# Editing a minibinder against an Aquimarina DUF3108 protein

A leucine in one of the target's loops meets three parts of the starting binder: an early loop, helix 1 and helix 2. The target is a DUF3108 domain-containing protein from Aquimarina, and the binder is a 79-residue minibinder.

Target sequence: MNQKQYISLLMLLIASLSISAQTNTYDILSKKDTLGILKVSKLKEGENLIYNYHVDMKVKLLVNIHMKYTINAKYDRNQLNYASVNNFINGKSHHSSSIKWLDSTYVITTKNKKQQKLNEKISYSGIRLFFDEPTDVKKVFSEYTGHNGSINKINTDIYELTLHNGKKNKYFYDNGELVKANIHNSLIHFDLVLRR

Starting binder: EFKDEYFLPADSFADIGLDYLRRIRRKVEGRGDEREIVRRHRQRYLRALRRLLAASDLSEEEQEYYYRRVRRRIERETR

Backbone model:
């Protein structure tokens, strides 16, 4: 292999070491009204998958409601290592929760509640619906509630998530990409629509 | 159970209402009709909540539970 070939191979190797990142924006819609945006990201960093999920939306009911809702999650070798959830309404925290893998169990810490333990390994959670079509998935862990929901394929590229409380969300894929979601586990029903 | 898994649970909506009503009270503090103004806004908030619940997919039992929990907290803390 001559010097020119080594340089070409080195340039290809350097390019292949680039950090892989995916970012998508969804519009949050209710009855044709735009309420806000959802930004999601997935960063692959070696054996780690780092997810971020940020909702910023405004709703006028009797009073103006400005919600900022975040999920941050880290997967290590396809296992959830850590997730945290924060839900701020009008500048105040109304819900916060975290889950962390410690030795051989998860520790769940929820605002104003006792710590909980979960001995089951988690390989798929709500944030992954935005990047990883659930083709071989039966359970979806909710970062918000700390409970599993069940997910079923109900049609080609369409999945229905039944949450622990019995509410049902639908997720619509196109070539492995989430293009729409119907969200029913909220007082206000809304759709997430992929922004192109 | 239902309460813990629902986005915007009853306690969140009670906290929103309390923050709103406390702001109204501060704006009208020292007025002779302060108590009546706060009471009137409290009633308007609860009526708006009732309409919101009626438009939801909650059952009538869930709506009533949600409404009563919000009302009780707001009435207790904004006398």
């Amino acid at each position: 292999m001559n010097q020119k070939q080594y340089i070409s191979l080195l340039m290809l190797l350097i390019a292949s070491l680039s950090i892989s990142a995916q970012t998508n924006t969804y519009d949050i819609l209710s009855k044709k009204d735009t309420l806000g945006i959802l930004k999601v990201s997935k960063l692959k960093e070696g054996e780690n998958l780092i997810y971020n999920y940020h909702v910023d939306m405004k709703v006028k009911l009797l009073v103006n409601i400005h919600m900022k809702y975040t999920i941050n999650a880290k997967y290590d070798r396809n296992q959830l290592n850590y997730a945290s959830v924060n839900n701020f309404i009008n500048g105040k925290s109304h819900h916060s929760s975290s889950i962390k893998w410690l030795d051989s169990t998860y520790v769940i810490t929820t605002k104003n509640k006792k710590q909980q333990k979960l001995n089951e390994k988690i390989s798929y959670s709500g944030i992954r619906l935005f990047f990883d079509e659930p083709t071989d998935v039966k359970k979806v862990f909710s970062e918000y509630t700390g409970h599993n929901g069940s997910i079923n394929k109900i049609n080609t590229d369409i999945y229905e998530l039944t949450l622990h409380n019995g509410k049902k969300n639908k997720y619509f894929y196109d070539n492995g990409e989430l293009v729409k979601a119907n969200i029913h586990n909220s007082l206000i029903h809304f759709d997430l629509v992929l922004r192109r | 159970e239902f309460k813990d898994e629902y986005f915007l649970p009853a306690d969140s909506f009670a906290d929103i209402g309390l923050d709103y009503l406390r702001r109204i009270r501060r704006k009208v503090e020292g007025r002779g009709d302060e108590r009546e103004i706060v009471r009137r806004h409290r009633q308007r908030y609860l009526r708006a909540l009732r309409r919101l619940l009626a438009a939801s997919d909650l059952s009538e039992e869930e709506q009533e539970y949600y409404y009563r929990r919000v009302r009780r907290r707001i009435e207790r803390e904004t006398r």

That leucine is target L187. Each trial makes one edit to the template, meaning the best binder so far, and is compared with it. All structures and changes in binding here are predictions, not measurements.

## Trial 1: L8→K

Q: Binder loop residue L8 rests against target M67. What happens with lysine there?

A: Computed binding goes down, and L8 stays. The variant cannot be placed reliably, but a charge is probably unwelcome beside a nonpolar methionine.

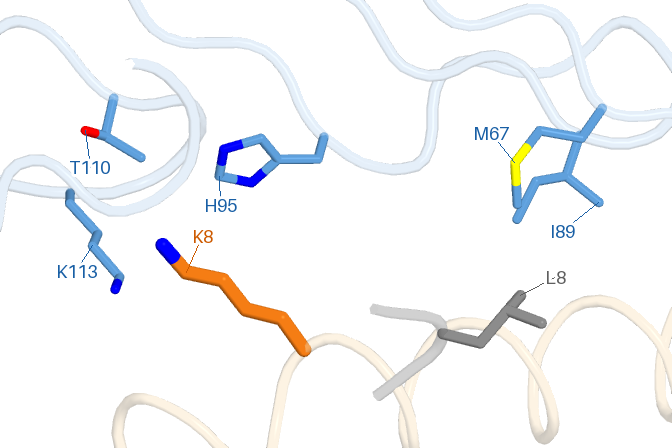
L8→K laid onto the template's pose near target M67 and I89, with the old side chain gray, the new one orange and target residues blue. In every panel, a dashed line is a polar contact in that particular model; the text follows the consensus of the predictions, so the two can differ.

## Trial 2: E5→D

Q: In the same loop, E5 touches target T145 and H164 and hydrogen-bonds to the backbone of N165. What does a shorter acid do?

A: Computed binding holds level, so E5 remains. Aspartate preserves the N165 bond and adds one to T145, perhaps offsetting contacts lost by binder Y6 and F7.

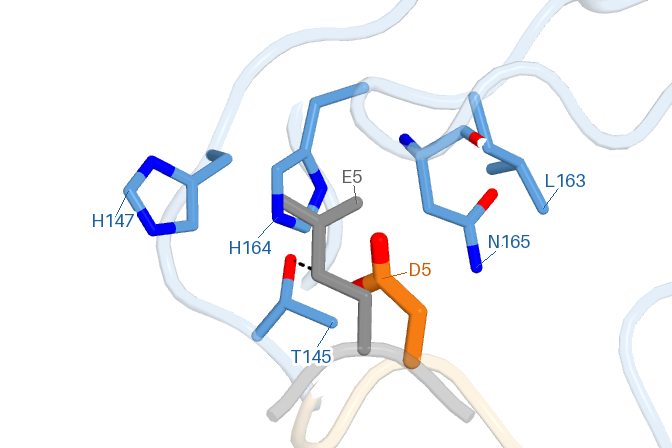
E5→D beside target T145, H164 and N165.

## Trial 3: Y20→D

Q: Y20, on helix 1, lies against target V63. How does aspartate compare?

A: It lowers computed binding and is dropped. No trustworthy pose emerges, though a small acid plausibly covers valine less well than an aromatic ring does.

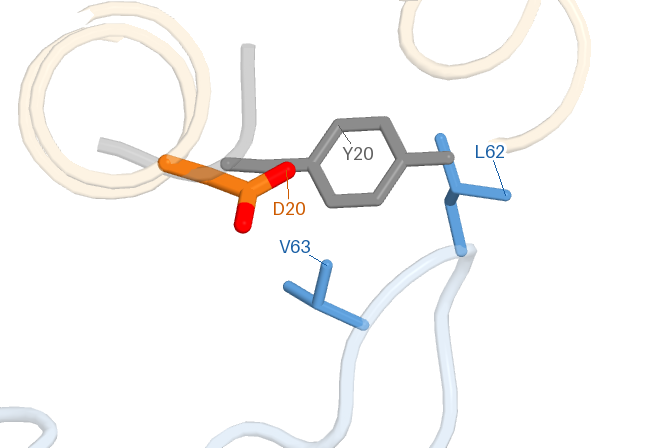
Y20→D near target L62 and V63.

## Trial 4: S12→A

Q: S12, on helix 1, contacts target H94. What if it becomes alanine?

A: Computed binding goes up, and A12 enters the template. Alanine touches target I89 as well as H94, and binder L8 also reaches I89. Losing the hydroxyl may suit this nonpolar spot, and alanine generally favors helices.

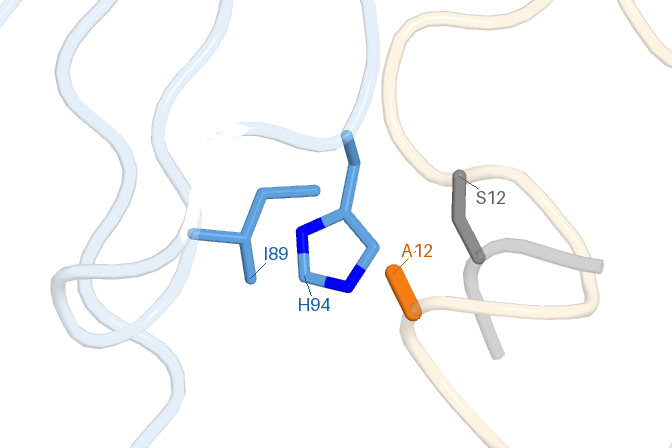
S12→A with target I89 and H94.

## Trial 5: D15→N

Q: On helix 1, D15 now forms a salt bridge with target K92 and a hydrogen bond with H94. What follows from neutral asparagine?

A: Computed binding falls, so the template keeps D15. Asparagine still bonds to H94 but loses the salt bridge, suggesting that the charge matters.

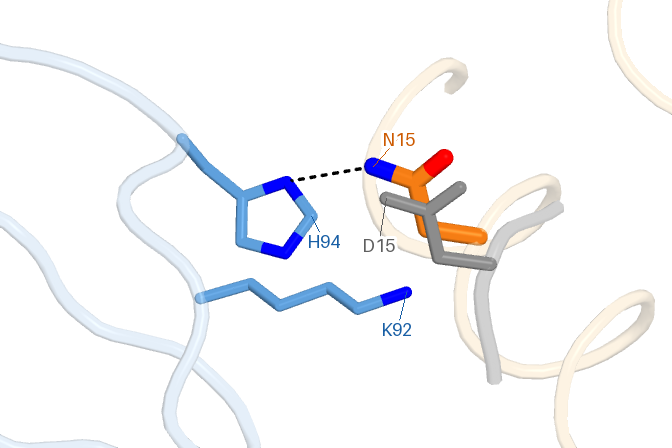
D15→N with target K92 and H94.

## Trial 6: R44→I

Q: R44, on helix 2, leans on target L62. How does isoleucine fare?

A: Computed binding is about the same, and R44 stays. Isoleucine only grazes L62, so its nonpolar surface probably goes largely unused.

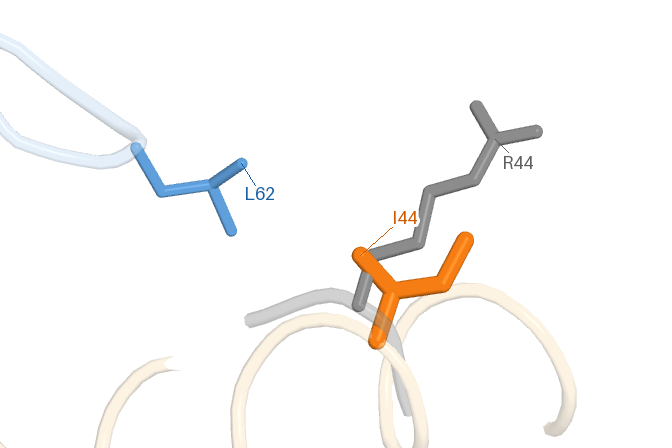
R44→I beside target L62.

## Trial 7: E5→D

Q: With A12 in place, loop residue E5 touches target T145 and hydrogen-bonds to N165. What does aspartate do in this setting?

A: It leaves computed binding steady and is not adopted. D5 touches both residues and bonds to target H164 instead, apparently an even trade.

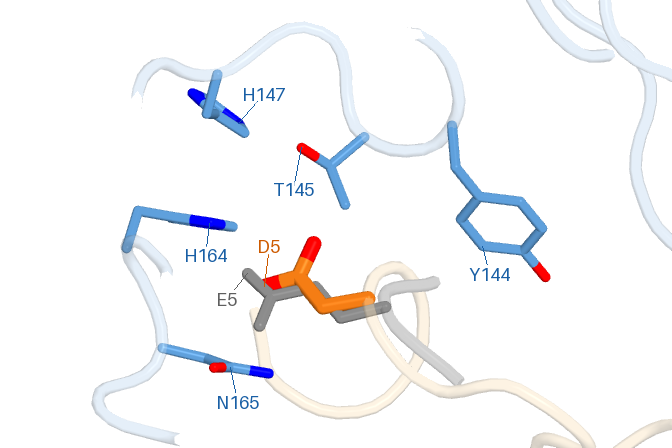
E5→D among target T145, H164 and N165.

## Trial 8: R44→Q

Q: What if glutamine replaces R44, the helix 2 residue against target L62?

A: There is no real change in computed binding, and the template stands. Glutamine hardly reaches L62, which suggests that arginine's contact contributes little.

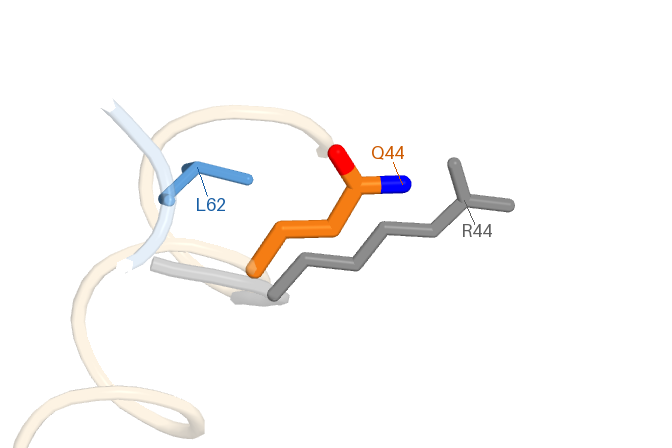
R44→Q next to target L62.

## Trial 9: E5→S

Q: Loop residue E5 meets target T145 and N165. What comes of a small, uncharged serine?

A: Computed binding stays level, and E5 is retained. Serine gives up those contacts and merely brushes target N185. The acid seems dispensable, although new contacts from binder F7 may compensate.

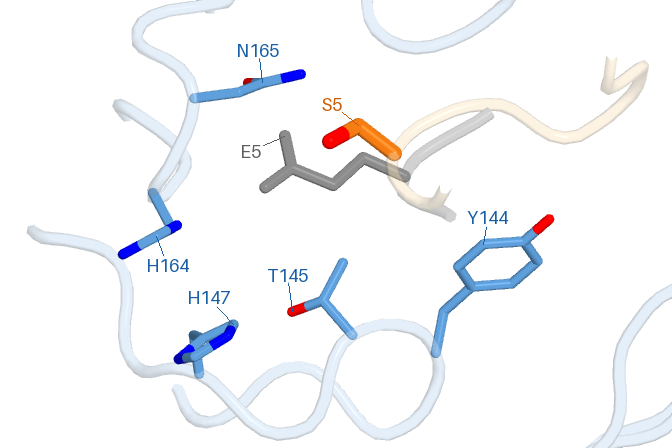
E5→S near target T145, H164 and N165.

## Trial 10: L52→N

Q: L52, on helix 2, sits against target L187 and I188. What is the effect of polar asparagine?

A: Computed binding is essentially unchanged, so the edit is set aside. Asparagine contacts target L61 and L62 instead, which may make up for the lost packing.

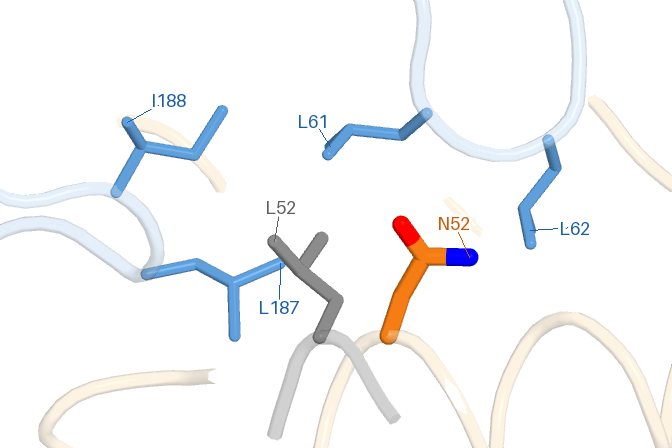
L52→N with target L61, L62, L187 and I188.

## Trial 11: R44→M

Q: How does flexible, nonpolar methionine compare with R44 where helix 2 meets target L62?

A: The two give similar computed binding, and arginine remains. Methionine maintains the L62 contact, but the position appears indifferent to the side chains tried.

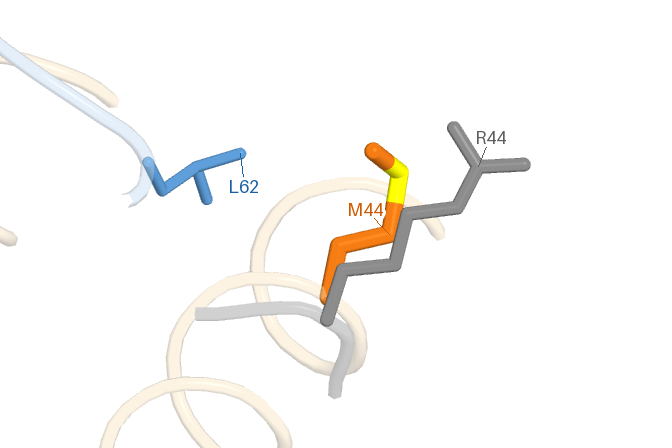
R44→M alongside target L62.

## Trial 12: L52→F

Q: What if L52, on helix 2 against target L187 and I188, grows into phenylalanine?

A: Computed binding rises, and F52 joins A12 in the template. The ring spans target V59, L61 and I188, while binder D57 gains a backbone hydrogen bond to target L187. Since asparagine is tolerated here, the gain probably reflects the ring's reach more than nonpolar character alone.

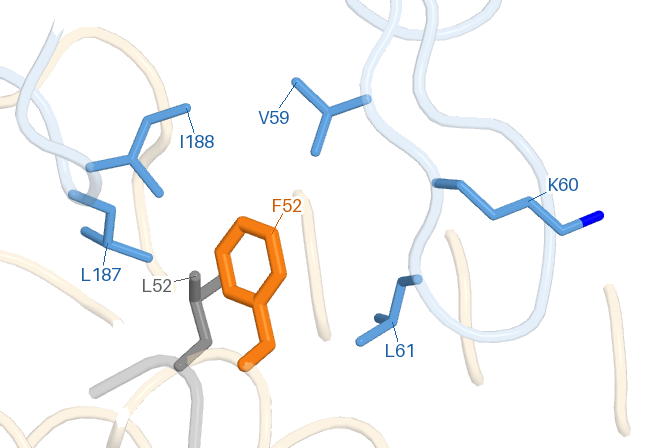
L52→F among target V59, L61, L187 and I188.

## Trial 13: S56→E

Q: S56, in the loop after helix 2, lightly brushes target L187 and I188. What does glutamate bring?

A: It brings computed binding down, and serine stays. E56 lies against I188, while binder D57 loses its backbone bond to target L187 and its packing against H189. A bulkier, charged residue may unsettle this loop.

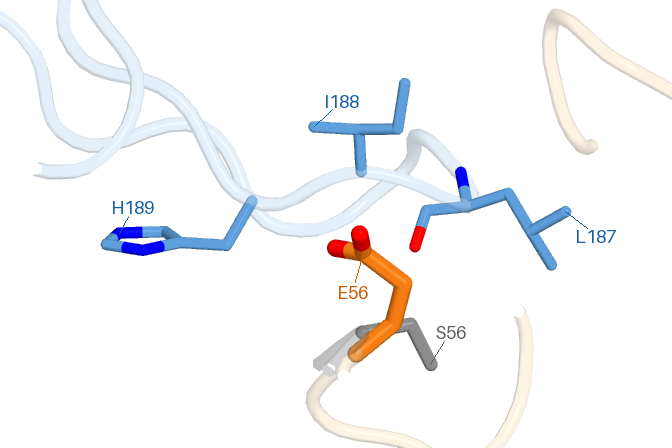
S56→E near target L187, I188 and H189.

## Trial 14: F2→E

Q: F2, in the binder's opening loop, has no lasting contact with the target. What happens with glutamate?

A: Computed binding drops, so F2 is kept. E2 forms a salt bridge with target K113, but binder Y6 loses contacts with target Y144, K167 and L187. The new pairing may pull the loop out of a better position.

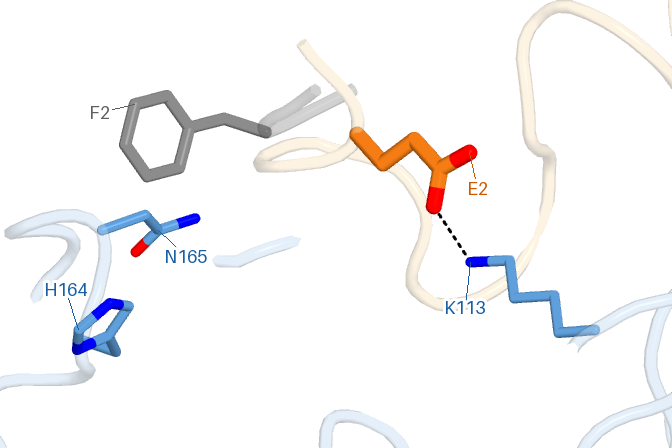
F2→E with target K113, H164 and N165.

## Trial 15: F13→L

Q: F13, on helix 1, nestles against target L61, I65 and L187. How does the smaller leucine do?

A: Computed binding goes up, and L13 is carried forward. Leucine only skims those residues, while binder L8 gains contact with I65. Less bulk may let neighbors settle, but the contacts do not fully explain the result.

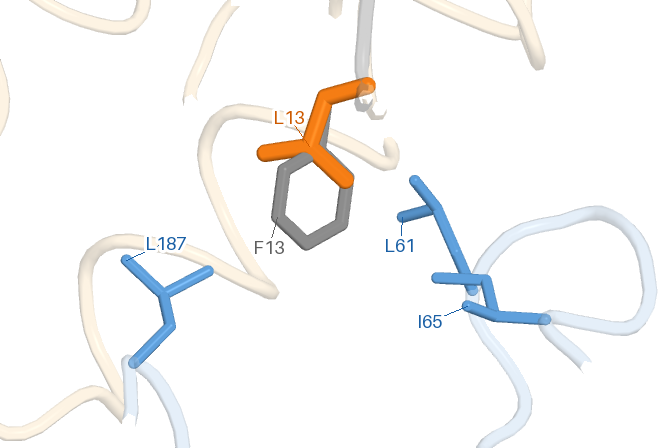
F13→L among target L61, I65 and L187.

## Trial 16: I16→M

Q: I16, on helix 1, presses against target I65. What if it becomes unbranched methionine?

A: The edit sends computed binding down and is discarded. Methionine also touches I65, so the contacts offer no explanation.

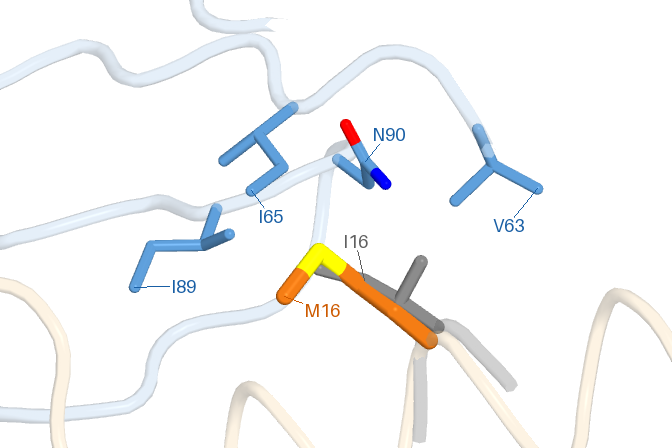
I16→M near target V63, I65 and I89.

## Trial 17: R23→S

Q: R23, on helix 1, just reaches target V63. What does serine change?

A: Computed binding holds steady, and the template keeps R23. Serine makes no persistent target contact, consistent with a position at the edge of the interface.

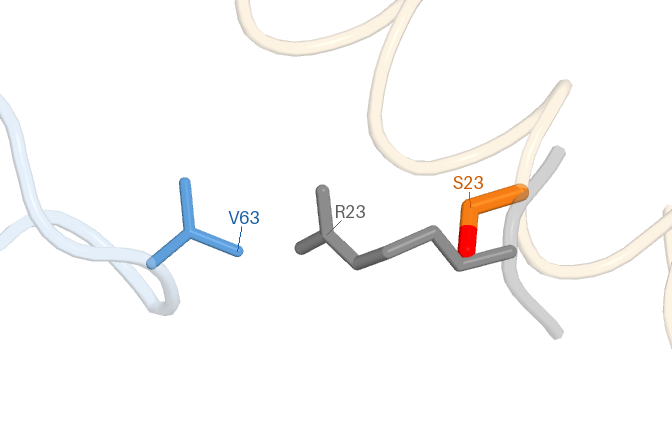
R23→S near target V63.

## The resulting design

The best design carries S12→A, F13→L and L52→F, and its computed binding is far above that of the start.

Final binder: EFKDEYFLPADALADIGLDYLRRIRRKVEGRGDEREIVRRHRQRYLRALRRFLAASDLSEEEQEYYYRRVRRRIERETR

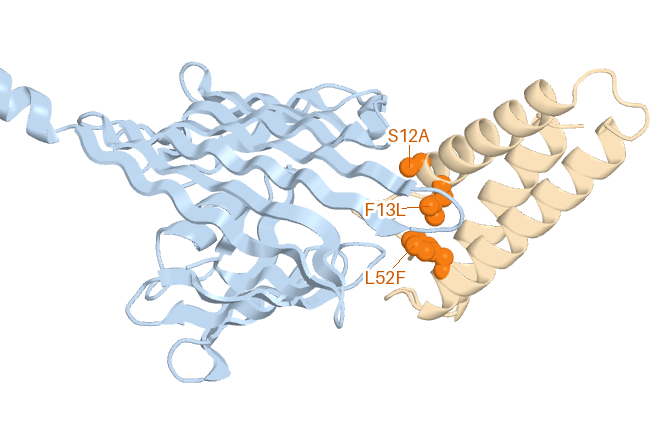
The final complex, with the target pale blue, the binder pale orange and the side chains of S12→A, F13→L and L52→F as orange spheres.

## What this target wants from a binder

The predictions favor nonpolar side chains of suitable size: alanine at binder position 12 against target I89 and H94, leucine at 13, and phenylalanine at 52 across target V59, L61, L187 and I188. They also favor keeping binder L8 and I16 against target I65, Y20 against target L62 and V63, and an acid at 15 to pair with target K92.

In the modelled complex, binder Y6, F7 and D57 add backbone hydrogen bonds, and E62 pairs with target K167, though no trial edits them. Binder positions 5, 23 and 44 tolerate the replacements tried.

The predictions argue against lysine at 8, aspartate at 20, asparagine at 15 and methionine at 16. They also disfavor glutamate at 2 or 56, where a new contact comes with losses elsewhere in the same loop.